# A nanobody against a helix of an LpdD-like chaperone-like domain

An exposed helix that mixes charged and hydrophobic side chains poses a chemical problem: a binder must cover the oily patches without stripping water from charges it cannot pair. Here the helix belongs to an LpdD-like chaperone-like domain-containing protein from Lactobacillales, and the binder is a nanobody. Every structure and binding effect below is a computer prediction rather than a measurement.

Target sequence: MATFEVTEYGYSIQVQVDYIGADLFIQLTGGSHPHIGTVTTYCKENADKQVVRFPSHSGRFHKDDVLADVLLEEIAELLPQNCVITSGVHVDGISKEQIAGAFEMTKELASKIGTWLKIEKSPISHPKYQTIN

Starting nanobody: QVQLVESGGGLVQAGGSLRLSCAASGSDYSDLADGWYRQAPGKQRELVAAIDDDGVRIYGDFVKGRFTISRGNAKNTVYLQMNSLSVEDTAVYYCAAFIEDYRGRENKYWGQGTQVTVSS

The two are predicted to dock like this:
């Protein structure tokens, strides 16, 4: 399990990344009221992506799936198998600058996840000492 | 095969600094990511810092800005600059490398570790 956080534009976005066997479960949350607005699934084998959007009181769709897409664009080639991303970012009275900032912060988080995926092998692998041959 | 050799560990007073080095050797490989881990007695090994082939760096929460991972000019050496050390930083420090060999095979390699001891 790993957690990364970026704070810019007066709010924070956080990701929590867990292996479930060889699959990844990613929770993207941010702002004053973290929640689950959307669920994105990705199958590495066939590059199939599906999105479920939970209804809002106003009937609006959340932009949370667009943030999940930003993550997936950066990390898809690094994924070992399937991935599930939940996304829920809410900032009261969000400004245009803060909306653009969400994409920038999510790209930064995606890069950190990528680095973590590279250095942290599957949780079923155990590190070993290397010997001189 | 790839070999990793750590250096720079030792005894240091609290508040002091150390610079750990990890030198990688071997034939015809691409270095995809490097990391420093630590393990104190009775604790699980934990990630201290990692840097990937694009230069993106990540740090464990306990680092709190005190440590910096970097690469040498030749990219076969990785450093961990540790500042403001406390007794809680006492551990064996291991370097690790995620490497692609000339045949495209990916492997993770570990050094033997270097002891860091922080005295009060």
């Amino acid at each position: 399990m790993a957690t990364f956080e970026v704070t810019e534009y007066g709010y924070s976005i956080q990701v929590q990344v867990d292996y479930i066997g060889a699959d990844l479960f990613i929770q993207l949350t941010g702002g004053s009221h973290p929640h689950i607005g959307t669920v994105t699934t990705y199958c590495k084998e066939n590059a199939d992506k599906q999105v479920v959007r939970f209804p809002s009181h106003s009937g609006r769709f959340h932009k949370d799936d667009v943030l999940a897409d930003v993550l997936l664009e950066e990390i898809a080639e690094l994924l070992p198998q399937n991935c599930v991303i939940t996304s829920g970012v809410h900032v009261d009275g969000i400004s245009k600058e803060q909306i653009a900032g969400a994409f920038e912060m999510t790209k930064e988080l995606a890069s950190k996840i990528g680095t973590w995926l590279k250095i942290e092998k599957s949780p079923i692998s155990h590190p070993k000492y290397q010997t001189i041959n | 095969q790839v070999q990793l050799v750590e250096s720079g560990g030792g005894l240091v007073q609290a508040g002091g600094s150390l610079r750990l080095s990890c030198a990688a050797s071997g034939s015809d490989y691409s270095d995809l990511a490097d990391g420093w881990y630590r393990q104190a007695p009775g604790k699980q090994r934990e990630l201290v810092a990692a840097i990937d082939d694009d230069g993106v760096r990540i740090y464990g929460d306990f680092v709190k800005g005190r440590f910096t991972i970097s690469r040498g000019n030749a990219k076969n050496t990785v450093y961990l600059q540790m500042n403001s050390l406390s007794v809680e930083d006492t551990a064996v420090y291991y370097c690790a490398a995620f490497i692609e060999d000339y045949r495209g095979r990916e492997n993770k390699y570990w050094g033997q570790g270097t002891q860091v001891t922080v005295s009060s």

Numbering runs sequentially along each chain, not by an antibody scheme. The site comprises the target's helix from S111 to E120, the following loop residue K121, and a strand carrying F4. The nanobody meets it with all three binding loops (CDRs) and framework residue Y37. Each trial makes one swap in the best design so far, called the reference, and is judged against it.

## Trial 1: I to F at position 58

Swapping I to F at position 58 is strongly disfavored by the calculation. In the reference, this CDR2 side chain nestles against target F4, K112, T115 and W116. The variant yields no reliable pose, so its contacts are unknown, but a rigid ring may be too bulky here. I58 stays.

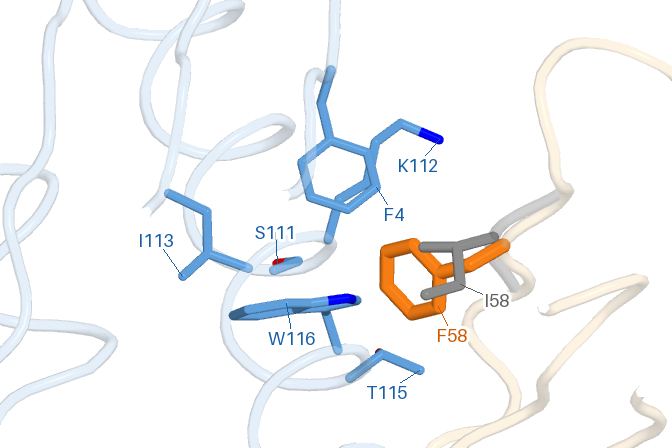
I to F at position 58, overlaid on the reference pose, with the old side chain gray, the new one orange, and target F4, S111, K112, I113, T115 and W116 blue. Here and below, any dashes link polar atoms that lie close in one sampled model; the text goes by what most predictions agree on, which may be fewer bonds.

## Trial 2: D to K at position 54

The calculation favors D to K at position 54, and this variant becomes the reference. The old CDR2 aspartate only grazes target K118, and the lysine finds no lasting partner. The pose shifts, however, and binder V56 gains a backbone hydrogen bond to target T115. The benefit may be indirect, perhaps from easing repulsion in a loop that also holds binder D52 and D53.

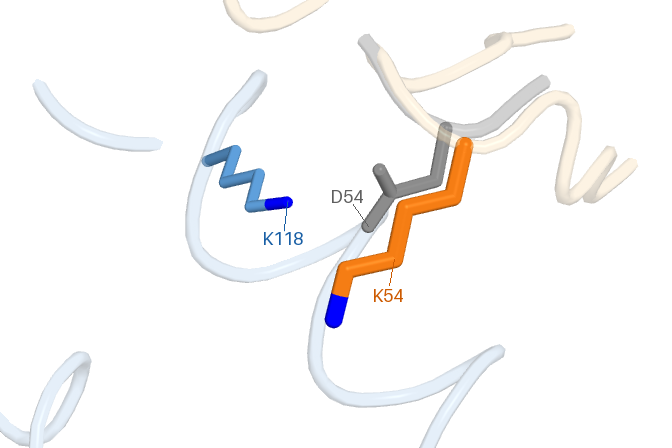
D to K at position 54, with target K118.

## Trial 3: A to S at position 33

A to S at position 33 is heavily disfavored, so alanine stays. Its methyl group, in CDR1, rests against target K118 and I119, whereas the serine variant cannot be placed with confidence. Serine adds only a hydroxyl, but burying one without a hydrogen-bond partner is costly, which could explain the result.

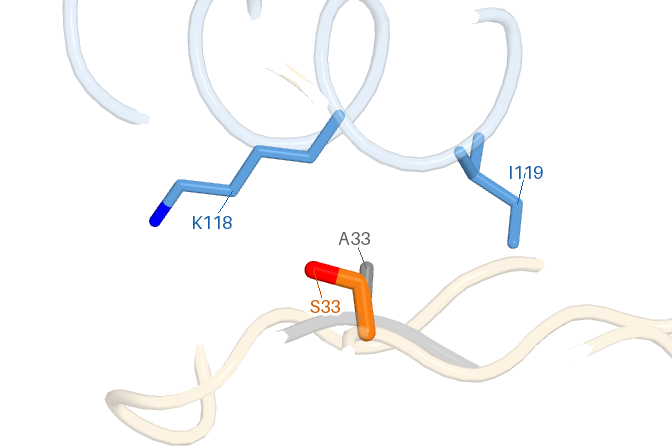
A to S at position 33, overlaid on the reference pose beside target K118 and I119.

## Trial 4: I to A at position 58

With I to A at position 58, the design is disfavored by a wide margin. Isoleucine spans target F4, K112, T115 and W116, linking strand and helix, and no dependable pose emerges with alanine. A lone methyl probably leaves too much of that patch uncovered. I58 is kept.

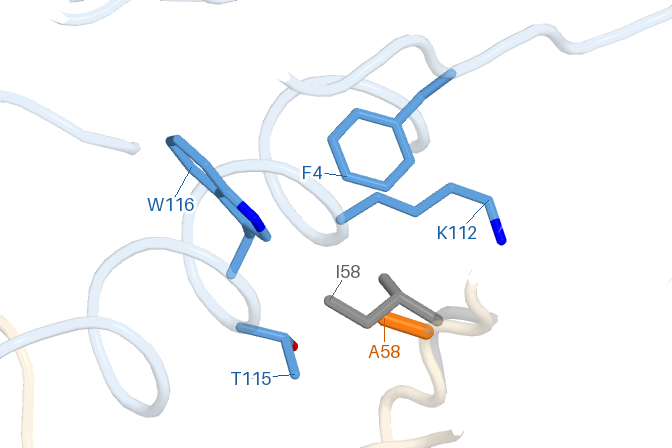
I to A at position 58, overlaid on the reference pose with target F4, K112, T115 and W116.

## Trial 5: E to R at position 100

E to R at position 100 is favored by the calculation and joins K54 in the reference. Neither side chain at this CDR3 position holds a steady contact with the target, so the contacts do not explain the gain.

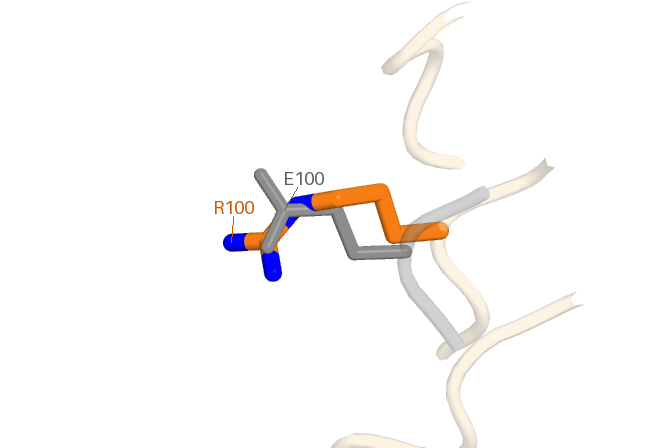
E to R at position 100, with no target residue near enough to draw.

## Trial 6: A to D at position 33

The calculation strongly disfavors A to D at position 33. Alanine touches target K118 and I119, and the aspartate variant has no trustworthy pose. A nearby lysine does not guarantee a salt bridge: the carboxylate may instead be pressed against hydrocarbon and cut off from water. A33 remains.

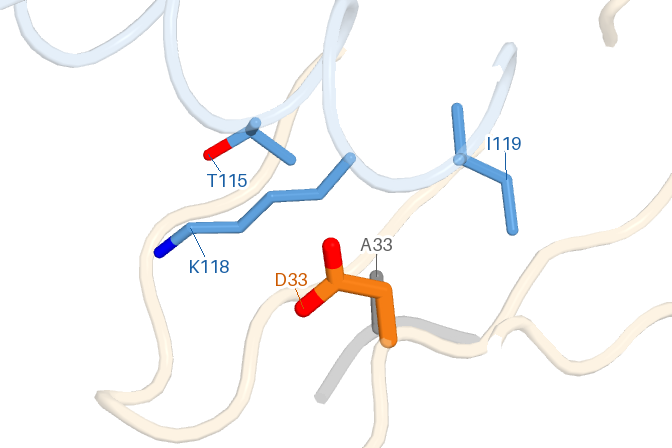
A to D at position 33, overlaid on the reference pose with target T115, K118 and I119.

## Trial 7: D to F at position 52

D to F at position 52 is sharply disfavored and is dropped. This CDR2 aspartate lies against target T115, hydrogen-bonds to it, and forms a salt bridge with target K118. Phenylalanine can supply neither polar interaction and needs more room, which may be why the variant has no convincing placement.

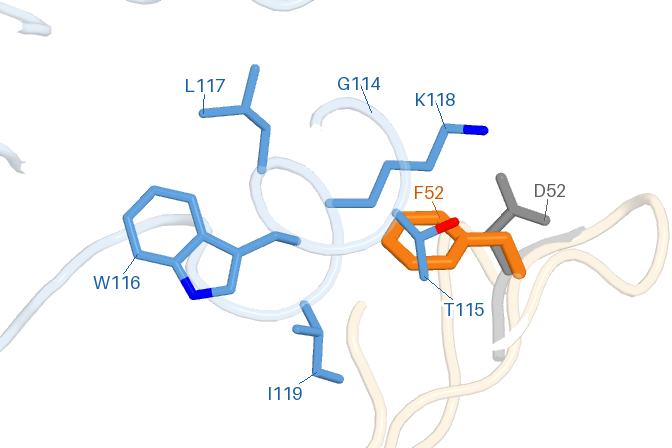
D to F at position 52, overlaid on the reference pose along target G114 through I119.

## Trial 8: V to Y at position 56

Changing V to Y at position 56 is disfavored, leaving the reference as it is. Valine, in CDR2, contacts target S111 and K112 while its backbone hydrogen-bonds to target T115. Tyrosine keeps only the S111 contact, suggesting that its ring holds the loop away from the helix.

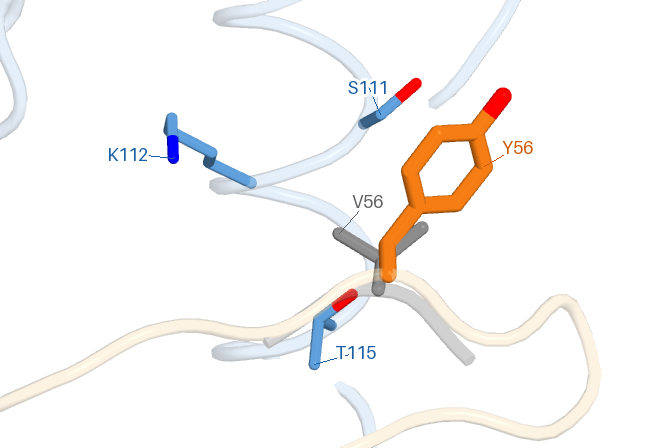
V to Y at position 56, with target S111, K112 and T115.

## Trial 9: F to V at position 98

Changing F to V at position 98 is favored, so the reference now carries K54, V98 and R100. The CDR3 phenylalanine leans on target K118 and K121, while valine meets target I119 and K121. Trading a flexible lysine for a hydrophobic isoleucine as a neighbor plausibly gives a snugger fit, even with a smaller side chain.

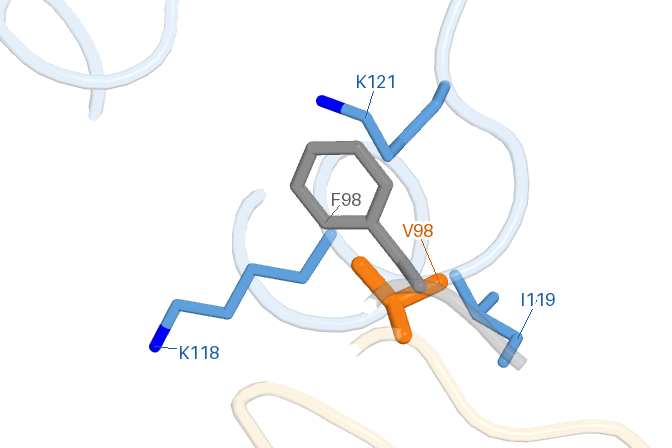
F to V at position 98, with target K118, I119 and K121.

## Trial 10: A to L at position 33

A to L at position 33 is strongly disfavored by the calculation. Leucine keeps alanine's contacts with target K118 and I119 and also reaches T115, but the pose moves. Binder R57 gains a backbone hydrogen bond to target K112, while binder D52 and D53 lose their salt bridges to target K118, and D52 also stops packing against it. The extra bulk seems to cost more in charge pairing than it earns elsewhere. Alanine stays.

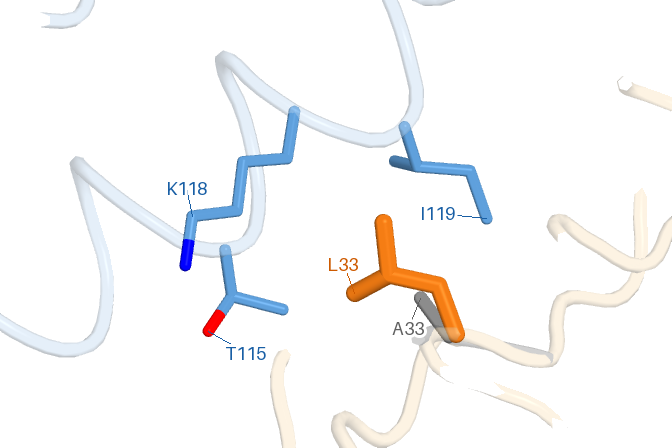
A to L at position 33, with the old binder overlaid on the new pose beside target T115, K118 and I119.

## Trial 11: A to N at position 33

The calculation disfavors A to N at position 33, and the swap is set aside. Asparagine retains the contact with target K118 but gives up I119. Binder K108 gains a hydrogen bond to the backbone of target E120, while binder V56 loses its contact with target S111 and its backbone bond to T115. Every replacement tried for A33 is larger than alanine, so limited space is a plausible common cause.

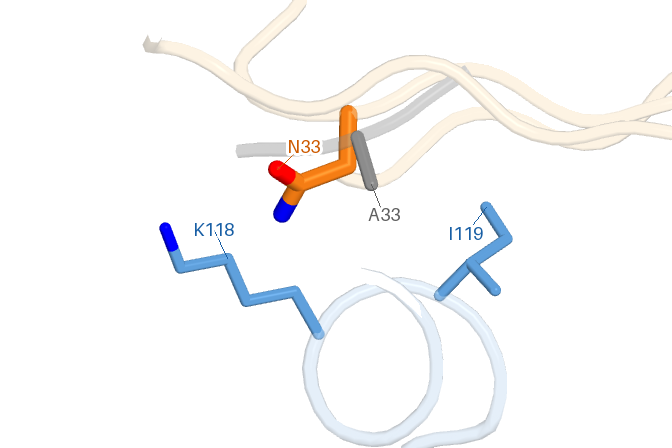
A to N at position 33, with target K118 and I119.

## Trial 12: I to V at position 58

I to V at position 58 is neither favored nor disfavored, so the reference keeps isoleucine. Valine still meets target F4, K112 and T115, though it no longer reaches W116. Set beside phenylalanine and alanine, this suggests that a medium, branched side chain matters more than the W116 contact itself.

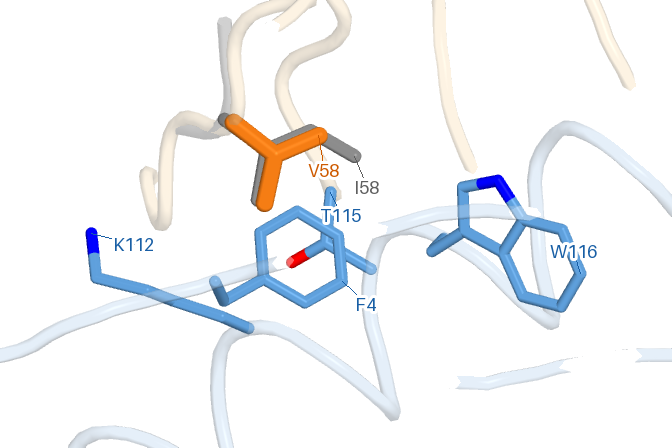
I to V at position 58, with target F4, K112, T115 and W116.

## Trial 13: L to E at position 32

The calculation is essentially indifferent to L to E at position 32. Both side chains at this CDR1 position merely brush target K118, and the new carboxylate forms no salt bridge with it. L32 is retained.

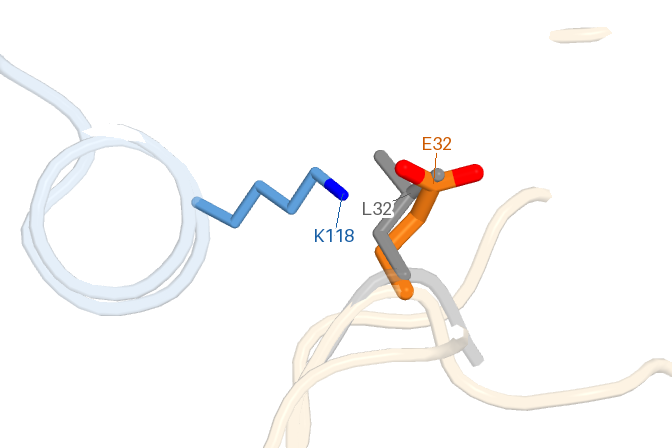
L to E at position 32, with target K118.

## Trial 14: I to V at position 51

I to V at position 51 comes out about level with the reference and is not carried forward. Either CDR2 residue has only glancing contact with target T115, so removing one carbon probably changes little at the interface.

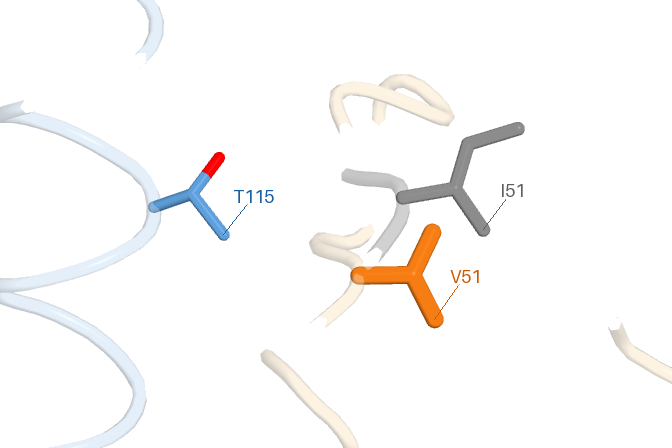
I to V at position 51, with target T115.

## Trial 15: V to I at position 56

For V to I at position 56, the calculation shows no clear preference. In the current reference, valine touches target S111 and makes its backbone hydrogen bond to target T115. Isoleucine, branched in the same way, preserves both. V56 stays.

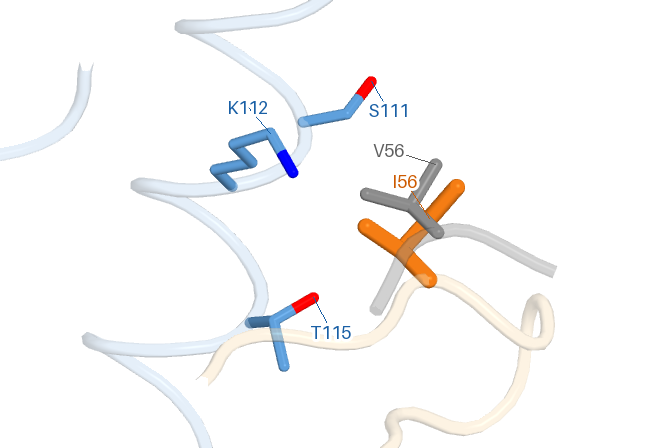
V to I at position 56, with target S111, K112 and T115.

## Trial 16: V to Y at position 56

V to Y at position 56, now made alongside binder V98, is again disfavored and discarded. The contact with target S111 survives, but the backbone bond to target T115 does not. Since isoleucine keeps that bond and is tolerated, its loss is a likely source of the penalty.

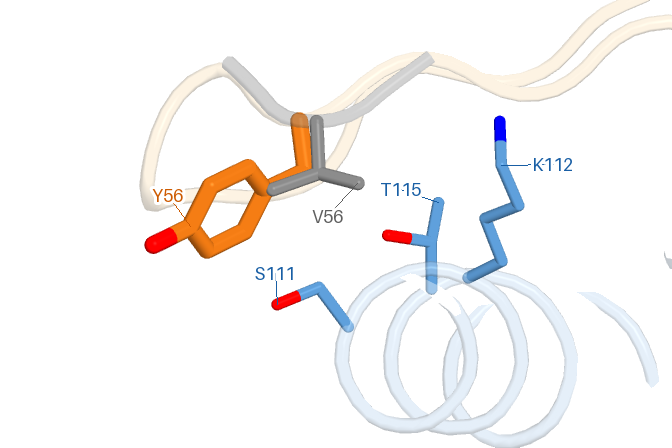
V to Y at position 56, beside target S111, K112 and T115.

## Trial 17: L to Q at position 32

L to Q at position 32 makes little difference to the calculation, and the reference stands. Like leucine and glutamate, glutamine only skims target K118. Hydrophobic, acidic and neutral polar side chains fare alike, as expected at the rim of an interface.

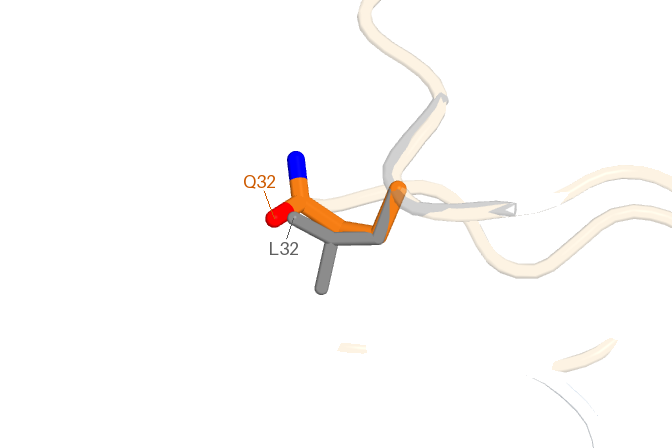
L to Q at position 32, with no target residue close enough to show.

## The final design

The best design combines D to K at position 54, F to V at position 98 and E to R at position 100. The calculation strongly favors it over the start and predicts its interface with confidence.

Final nanobody: QVQLVESGGGLVQAGGSLRLSCAASGSDYSDLADGWYRQAPGKQRELVAAIDDKGVRIYGDFVKGRFTISRGNAKNTVYLQMNSLSVEDTAVYYCAAVIRDYRGRENKYWGQGTQVTVSS

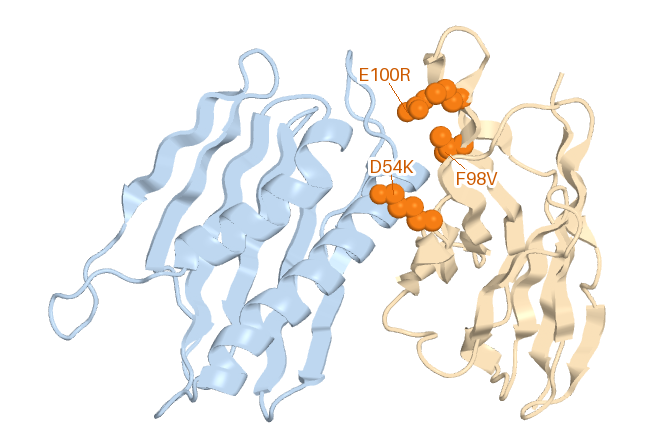
The whole final complex, with the target pale blue, the binder pale orange, and side chains that differ from the start as orange spheres.

## What this target wants from a binder

The predictions favor compact hydrophobic side chains at two patches. Target I119 is surrounded by binder A33, Y37, L47, A50 and V98, with alanine preferred at 33 and valine over phenylalanine at 98. The patch around target F4 and T115 suits isoleucine or valine at binder position 58. The same pair suits position 56, where the backbone bonds to target T115.

Polar contacts frame this core. Binder D52 and D53 pair with target K118, and D52 also hydrogen-bonds to target T115. In the final model, binder Y37 and K108 bond to the backbone of target I119, Y37 also bonds to target E120, and binder E106 pairs with target K121, though no swap tests these three binder residues. Lysine at binder position 54 and arginine at 100 are favored over the original acids without steady target contact, while positions 32 and 51 tolerate the swaps tried.

The predictions argue against enlarging binder position 33, placing aromatic rings at 52, 56 or 58, or trimming 58 to alanine. They favor side chains sized to fit the helix while leaving the salt bridges and hydrogen bonds around them intact.